The target is a POTRA domain of the outer membrane protein assembly factor BamA from Haemophilus influenzae: SIISDVKIKGNSVIPTEALKQNLDANGFKVGDVLIREKLNEFAKSVKEHYASVGRYNATVEPIVNTLPNNRAEILIQINED

The starting antibody Fv, numbered sequentially along each chain: VH: EVQLVQSGAEVKKPGASVKVSCKASGYFFAKLKMHWVRQAPGQGLEWMGRIGRKDDKQNYAQKFQGRVTMTRDTSISTAYMELSRLRSDDTAVYYCARIRSGYWGQGTLVTVSS VL: QSVLTQPPSVSEAPRQRVTISCSGSSSNFGRSRVHWYQQLPGKAPKLLIYYNGQPQAGVSDRFSGSKSGTSASLAISGLQSEDEADYYCAARDDNSVGTVFGGGTKLTVL

Modelled complex:
Amino acid sequence: SIISDVKIKGNSVIPTEALKQNLDANGFKVGDVLIREKLNEFAKSVKEHYASVGRYNATVEPIVNTLPNNRAEILIQINED
Amino acid sequence: EVQLVQSGAEVKKPGASVKVSCKASGYFFAKLKMHWVRQAPGQGLEWMGRIGRKDDKQNYAQKFQGRVTMTRDTSISTAYMELSRLRSDDTAVYYCARIRSGYWGQGTLVTVSS
Amino acid sequence: QSVLTQPPSVSEAPRQRVTISCSGSSSNFGRSRVHWYQQLPGKAPKLLIYYNGQPQAGVSDRFSGSKSGTSASLAISGLQSEDEADYYCAARDDNSVGTVFGGGTKLTVL
Repeated sequence: SIISDVKIKGNSVIPTEALKQNLDANGFKVGDVLIREKLNEFAKSVKEHYASVGRYNATVEPIVNTLPNNRAEILIQINED
Repeated sequence: EVQLVQSGAEVKKPGASVKVSCKASGYFFAKLKMHWVRQAPGQGLEWMGRIGRKDDKQNYAQKFQGRVTMTRDTSISTAYMELSRLRSDDTAVYYCARIRSGYWGQGTLVTVSS
Repeated sequence: QSVLTQPPSVSEAPRQRVTISCSGSSSNFGRSRVHWYQQLPGKAPKLLIYYNGQPQAGVSDRFSGSKSGTSASLAISGLQSEDEADYYCAARDDNSVGTVFGGGTKLTVL
């Protein structure tokens, strides 16, 4: 699947721009081929970052919405605890 | 806003070393690749190498193998590029960059002259 | 290492359209994803277009990119004096983690 859109919700401690920079750099820019294993690894790394700033119960859930023509939309749903 | 701020200009003699710093925001610093690119006066962009995300693996352009070292210090969100055995043709502006995100430092002029 | 070839300069009148070409020397260029950077005098490069034709956030739609066969192109429509800059294409080598830049193209708006 080719990524057609990436949205982030629930963040405030980590600015959206910082999350977008990380997503872009790790293969989740619009136009990238979606690799679900990598997306799960990304979500884990964001959760680890929250833990490093004292938010040990934060959750980071990647949600993939599959679309026609081999496309996908990604939502990163964050609960910052 | 995410920014990359580099250390100031340096003047060096041939044979010396220079270490340029690049300070980023603290968010995900260790999880992002950092590239180094230089530009000699009146010339184009030349990729020097990168330091990998969290594992700190380095990949250097063949031209710089043996003379360049790229490191990072995550406690202060800073990446470093050190170039040794300087010669006059190393005079250039040195940039740190997060290539895929499109973020570049302001550049650091290194002048090598006797 | 792969070589990316750009014309050294191009010029065109205000409000017109110009294209800047980028061609690769390796047989793998057809699979390469090409990025385009603008560099204003005295400034760091700015990403305009990535993956051949995807616009970077905040970049005017006057800038567009395409790739066909052995060549990639950056097009700039509605030329303005502020577009005078050096333009670089970039691509990764499919056989390495390195980045290669084209030699750059100086755009003059006459």

Every structure and change in binding described here is predicted, not measured.

Problem: Heavy-chain Arg98 (CDR-H3) and light-chain Arg31 (CDR-L1) make no steady target contact. Would you keep the variant with heavy-chain R98S and light-chain R31S, or drop it?

Solution: Keep it; predicted binding improves, and this becomes the baseline. Neither serine makes steady contact either, so the contacts don't explain the gain.

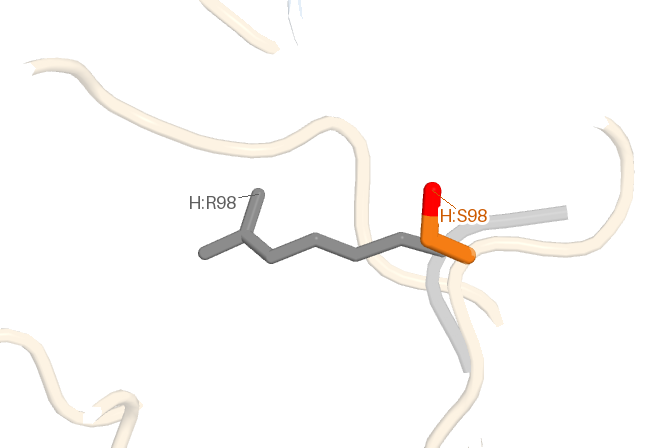
Heavy-chain R98S, with old side chains gray, new ones orange and target residues blue, though none is close enough to appear here. In every panel, a dashed line is a polar contact in that particular model; the discussion ignores those that don't recur across predictions.

Problem: In CDR-H1, heavy-chain Phe29 nestles among target Ile14, Leu19, Phe42, Val46 and His49, while heavy-chain Lys31 grazes target Asn26. Do F29Y and K31Y make the binder stick better?

Solution: No, predicted binding gets worse. Tyr31 still grazes the same residue, but Tyr29 only brushes target Asn22. The largely hydrophobic pocket probably has no place for a hydroxyl.

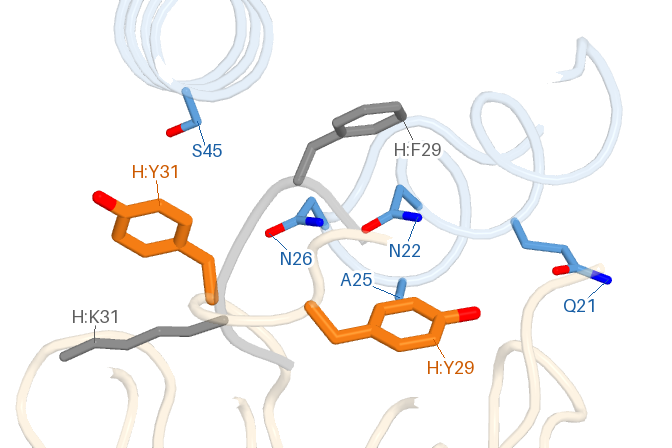
Heavy-chain F29Y and K31Y near target Asn22, Asn26 and Ser45.

Problem: Heavy-chain Tyr103 (CDR-H3) rests on target Gln21 and Ala25, and light-chain Gln56 (CDR-L2) hydrogen-bonds to target Lys29. Do heavy-chain Y103L and light-chain Q56E help or hurt?

Solution: They help in the prediction, and both join the baseline. Leu103 hardly reaches the target, while Glu56 forms a salt bridge with target Lys29. That pairing plausibly outweighs the lost packing and any repulsion from nearby target Asp24.

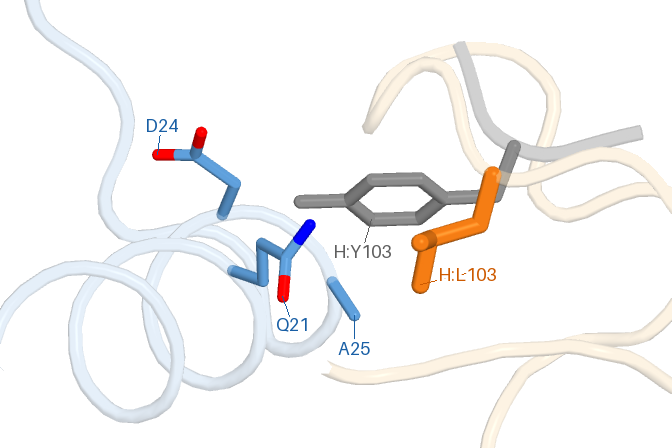
Heavy-chain Y103L beside target Gln21, Asp24 and Ala25.

Problem: Heavy-chain Lys33 (CDR-H1) has no steady contact, and light-chain Gln54 (CDR-L2) skims target Val30. With heavy-chain K33A and light-chain Q54Y, does the variant bind more tightly than the baseline?

Solution: No, about as tightly by prediction, so the baseline stays. Tyr54 lies against target Val30 and Gly31, Ala33 makes no steady contact, and heavy-chain Phe29 loses a backbone hydrogen bond to target Ser45. Gains and losses may cancel.

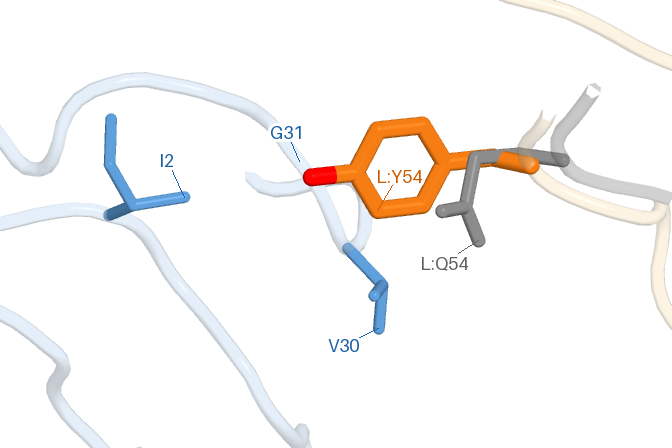
Light-chain Q54Y beside target Ile2, Val30 and Gly31.

Problem: Heavy-chain Phe29 fills its pocket, and heavy-chain Ser101 (CDR-H3) sits against target Asp24 and Ala25. Would you keep or drop F29Q with S101I?

Solution: Drop it; predicted binding suffers badly. Ile101 keeps the serine's contacts, but polar Gln29 leaves the pocket. Heavy-chain Phe28 moves onto target Leu19 and Val46, and heavy-chain Tyr27 loses two hydrogen bonds. Losing the hydrophobic anchor seems to rearrange the loop.

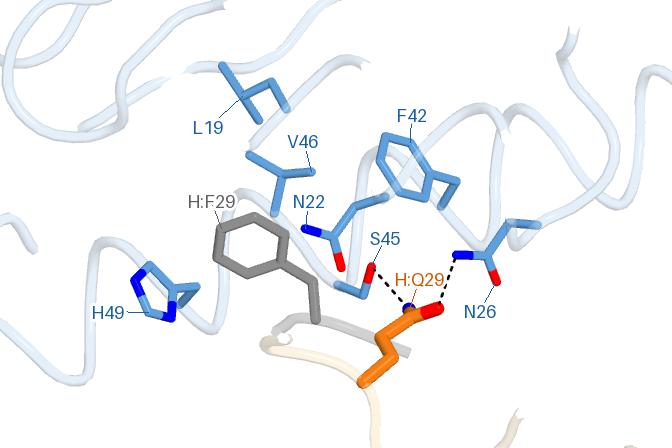
Heavy-chain F29Q with target Leu19, Asn22, Phe42, Val46 and His49.

Problem: Heavy-chain Lys31 grazes target Asn26. Light-chain framework residue Tyr50 leans on target Lys29 and hydrogen-bonds to the backbone of target Val30. Do heavy-chain K31R and light-chain Y50I improve binding?

Solution: No, predicted binding is far worse, and the complex cannot be modelled with confidence. Isoleucine lacks both the ring and the hydroxyl, making it the likelier culprit than the conservative change to arginine.

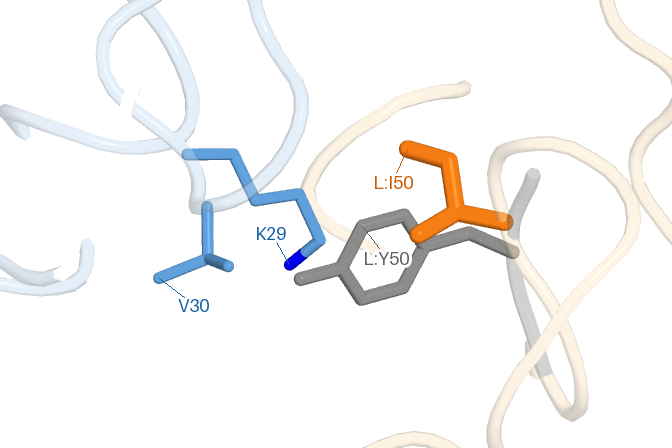
Light-chain Y50I beside target Lys29 and Val30.

Problem: Heavy-chain Tyr27 (CDR-H1) hydrogen-bonds to the backbone of target Val13 and covers target Ile14, Pro15, Ala18 and His49. Heavy-chain Arg100 (CDR-H3) forms a salt bridge with target Asp32. Do Y27R and R100Y help or hurt?

Solution: They hurt severely in the prediction, leaving no reliable binding position. One puts charge on a mostly nonpolar patch and the other removes a charge pair; either could be responsible.

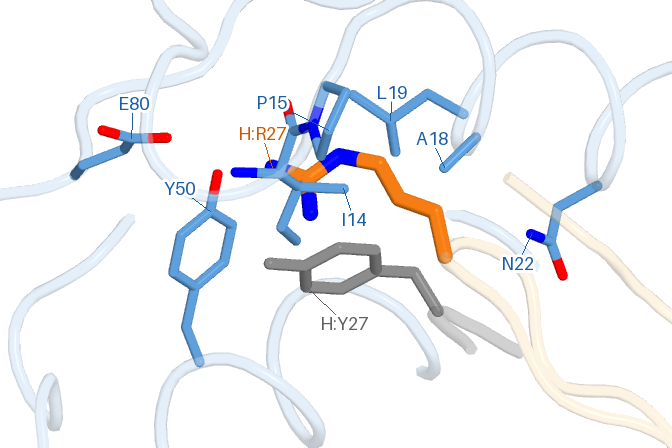
Heavy-chain Y27R, overlaid on the baseline pose, near target Ile14, Pro15 and Ala18.

Problem: Heavy-chain Leu32 (CDR-H1) touches target Ala25, and heavy-chain Ser101 touches target Asp24 and Ala25. Does the L32I and S101L variant bind more tightly than the baseline?

Solution: No, it is predicted to bind much less tightly. Both positions keep their contacts, though heavy-chain Phe29 slips away from target Ser45 and Val46. Bulk at 101 may be awkward against this helix, but the contacts hardly account for so large a drop.

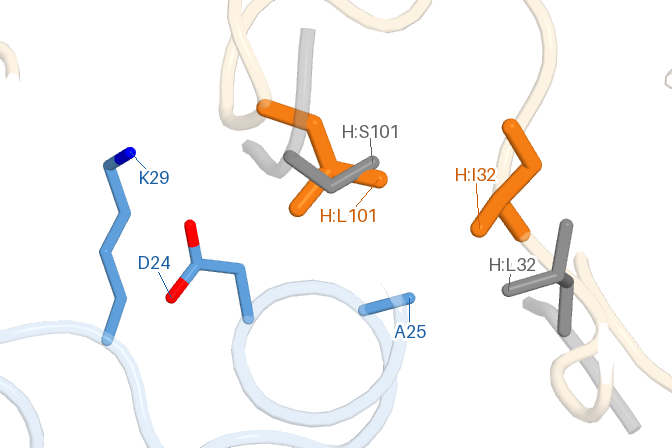
Heavy-chain S101L and L32I near target Asp24, Ala25 and Lys29.

Problem: Heavy-chain Phe28 (CDR-H1) just reaches target Asn22, while heavy-chain Arg100 pairs with target Asp32. Would you keep or drop F28R with R100K?

Solution: Drop it; predicted binding falls sharply, and the binder's placement becomes uncertain. Lysine keeps the charge but lacks arginine's reach and forked hydrogen-bonding tip. Alternatively, Phe28 may help shape its loop.

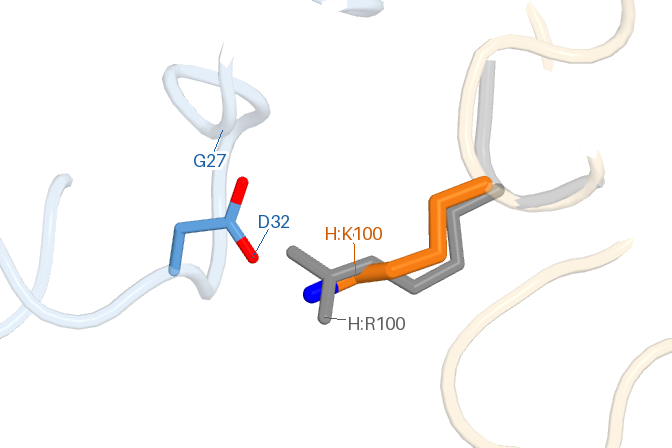
Heavy-chain R100K, overlaid on the baseline pose, near target Gly27 and Asp32.

Problem: Heavy-chain Leu32 touches target Ala25. Light-chain Tyr51 (CDR-L2) lies over target Gly31 and Asp32, hydrogen-bonding to the latter. Do heavy-chain L32Y and light-chain Y51V make the binder stick better?

Solution: No, predicted binding is much worse. Tyr32 adds a hydrogen bond to target Asn22, but Val51 barely reaches the target, and light-chain Tyr50 switches its hydrogen bond from target Val30 to Asp32. Valine is probably too short and nonpolar to hold this loop.

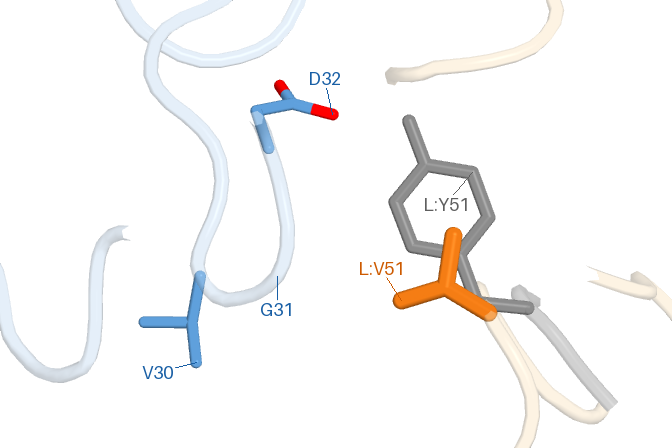
Light-chain Y51V beside target Val30, Gly31 and Asp32.

Problem: Heavy-chain Tyr27 covers the patch around target Pro15, and heavy-chain Ser98 skims target Ala25. Do Y27D and S98V help or hurt?

Solution: They are predicted to hurt greatly, and no dependable model of the complex emerges. Like arginine before it, aspartate trades the ring for a charge, which likely suits this patch poorly. Val98 may also contribute.

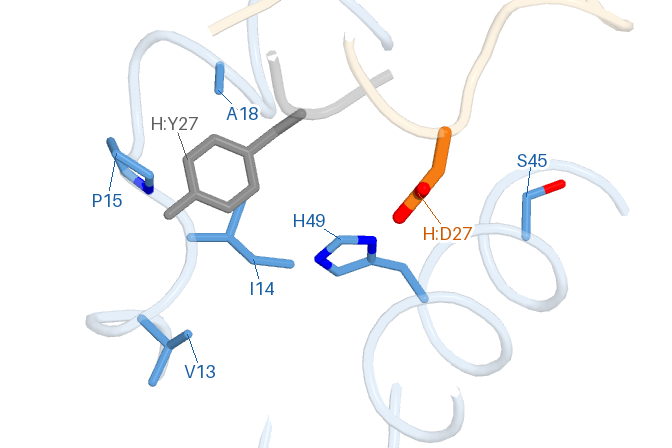
Heavy-chain Y27D, overlaid on the baseline pose, near target Val13, Ile14, Pro15 and Ala18.

Problem: Heavy-chain Lys31 grazes target Asn26, and light-chain Gln54 skims target Val30. With heavy-chain K31G and light-chain Q54Y, does the variant bind more tightly than the baseline?

Solution: Yes, more tightly by prediction, and both are carried forward. Tyr54 again rests on target Val30 and Gly31, while heavy-chain Gly31 makes only glancing contact. Since Q54Y with K33A changed little, glycine may be easing the loop's fit, or K33A may have masked a benefit from tyrosine.

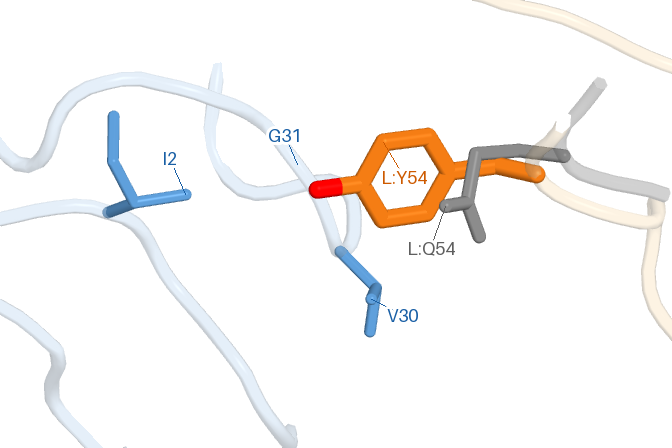
Light-chain Q54Y with target Ile2, Val30 and Gly31.

Problem: Heavy-chain Tyr27 hydrogen-bonds to the backbone of target Val13. Heavy-chain Arg53 (CDR-H2) touches target Asn26, close to the like charge of target Lys38. Would you keep or drop Y27F with R53T?

Solution: Drop it; predicted binding suffers. Thr53 loses contact, Phe27 packs only against target Asn22, and heavy-chain Phe29 loses its hold on target Ile14 and Leu19. The tyrosine's hydroxyl may pin the loop so that both rings seat properly.

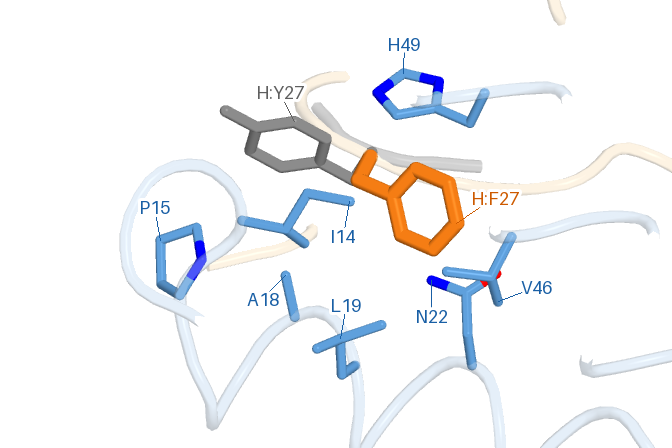
Heavy-chain Y27F with target Ile14, Pro15, Ala18 and Asn22.

Problem: Heavy-chain Gly31 grazes target Asn26, and light-chain Tyr54 rests on target Val30 and Gly31. Do heavy-chain G31Y and light-chain Y54L improve binding?

Solution: No, predicted binding declines. Tyr31 gains no contact, Leu54 only skims the target, and heavy-chain Tyr27 loses target His49. A flat ring probably covers the glycine-containing target loop better than branched leucine does.

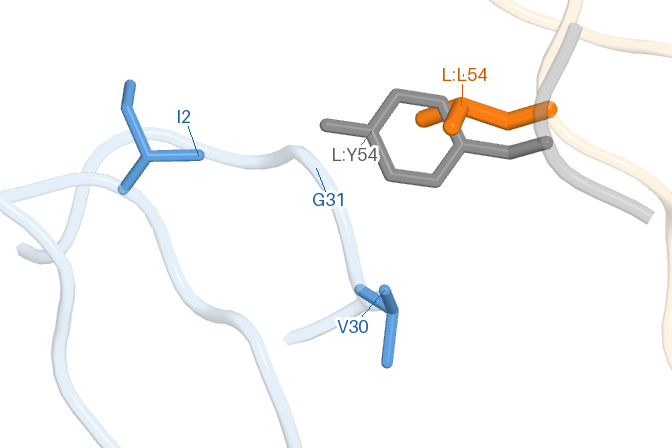
Light-chain Y54L beside target Ile2, Val30 and Gly31.

Problem: Light-chain Tyr51 hydrogen-bonds to target Asp32, and light-chain Glu56 pairs with target Lys29. Do Y51F and E56L help or hurt?

Solution: They hurt a great deal in the prediction. Phe51 keeps the packing but cannot make the hydrogen bond, and Leu56 gives up the salt bridge. These charged target residues apparently need polar partners.

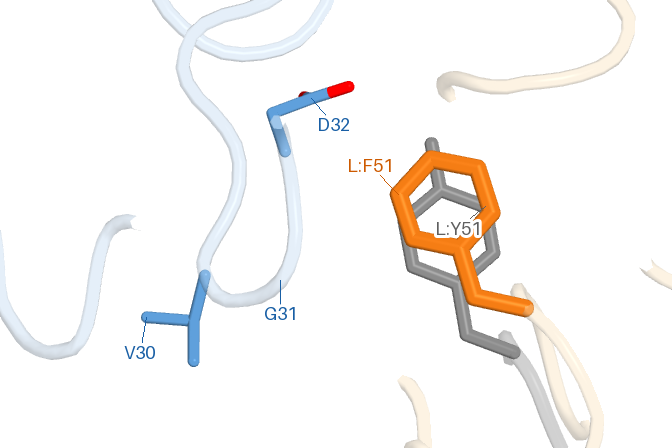
Light-chain Y51F beside target Val30, Gly31 and Asp32.

Problem: In CDR-H1, heavy-chain Gly31 grazes target Asn26, and heavy-chain Met34 has no steady contact. Does the G31N and M34I variant bind more tightly than the baseline?

Solution: No, it is predicted to bind less tightly. Asn31 gains a hydrogen bond to target Asn22 and Ile34 stays clear of the target, but heavy-chain Phe28 takes over target Ile14 and Leu19 from heavy-chain Phe29. The new bond seems not to repay the shifted anchor.

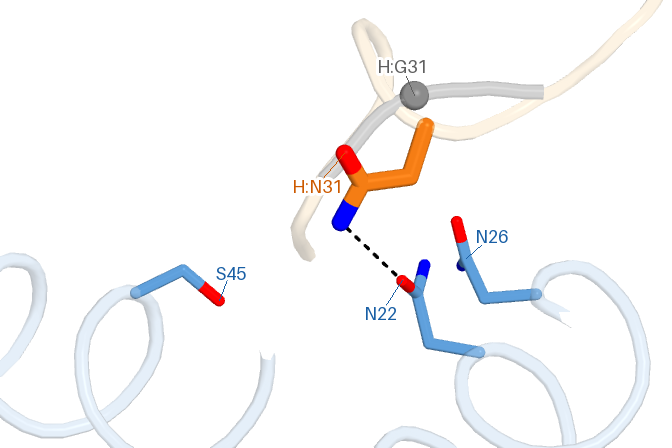
Heavy-chain G31N near target Asn22, Asn26 and Ser45.

Problem: Light-chain Tyr51 and Tyr54 together cover target Val30, Gly31 and Asp32. Would you keep or drop Y51E with Y54G?

Solution: Drop it; predicted binding is far weaker. Glu51 puts a negative charge beside target Asp32, Gly54 loses contact, and light-chain Tyr50 loses its hydrogen bond to target Val30. Repulsion and lost packing probably compound each other.

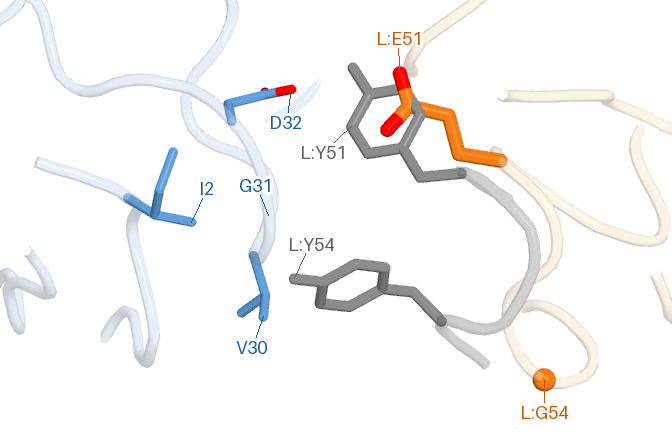
Light-chain Y51E and Y54G with target Ile2, Val30, Gly31 and Asp32.

The best design carries heavy-chain K31G, R98S and Y103L with light-chain R31S, Q54Y and Q56E. It has a confidently modelled interface and is predicted to bind far better than the starting antibody: VH: EVQLVQSGAEVKKPGASVKVSCKASGYFFAGLKMHWVRQAPGQGLEWMGRIGRKDDKQNYAQKFQGRVTMTRDTSISTAYMELSRLRSDDTAVYYCASIRSGLWGQGTLVTVSS VL: QSVLTQPPSVSEAPRQRVTISCSGSSSNFGSSRVHWYQQLPGKAPKLLIYYNGYPEAGVSDRFSGSKSGTSASLAISGLQSEDEADYYCAARDDNSVGTVFGGGTKLTVL

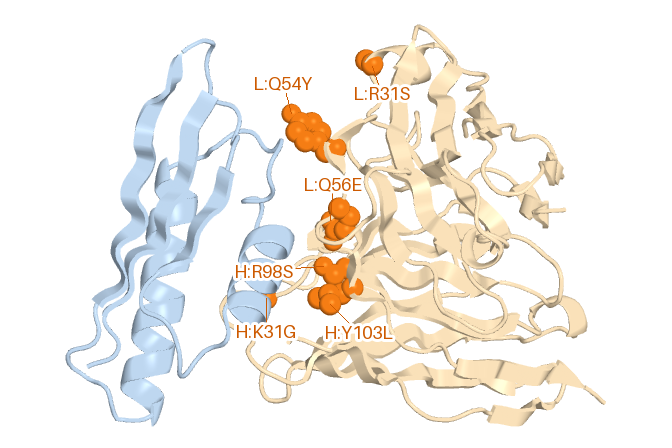
The final complex, with the target pale blue, the binder pale orange and the mutated side chains as orange spheres.

The predictions favor a binder that grips two sites, though the paired mutations leave each residue's share uncertain. At the first, heavy-chain Phe29 sets a plain aromatic ring among target Ile14, Leu19, Val46 and His49, while heavy-chain Tyr27 covers target Pro15 and Ala18 and offers its hydroxyl to the target Val13 backbone. At the second, the target loop from Lys29 to Asp32 is best met by tyrosines at light-chain 50, 51 and 54, with light-chain Glu56 facing target Lys29 and heavy-chain Arg100 facing target Asp32.

Small residues at heavy-chain 31 and 101 accompany the best predictions. The models argue against polar groups at heavy-chain 29, charge at heavy-chain 27, an acid beside target Asp32, removing the hydrogen-bonding tyrosine hydroxyls, and adding contacts that unseat heavy-chain Phe29.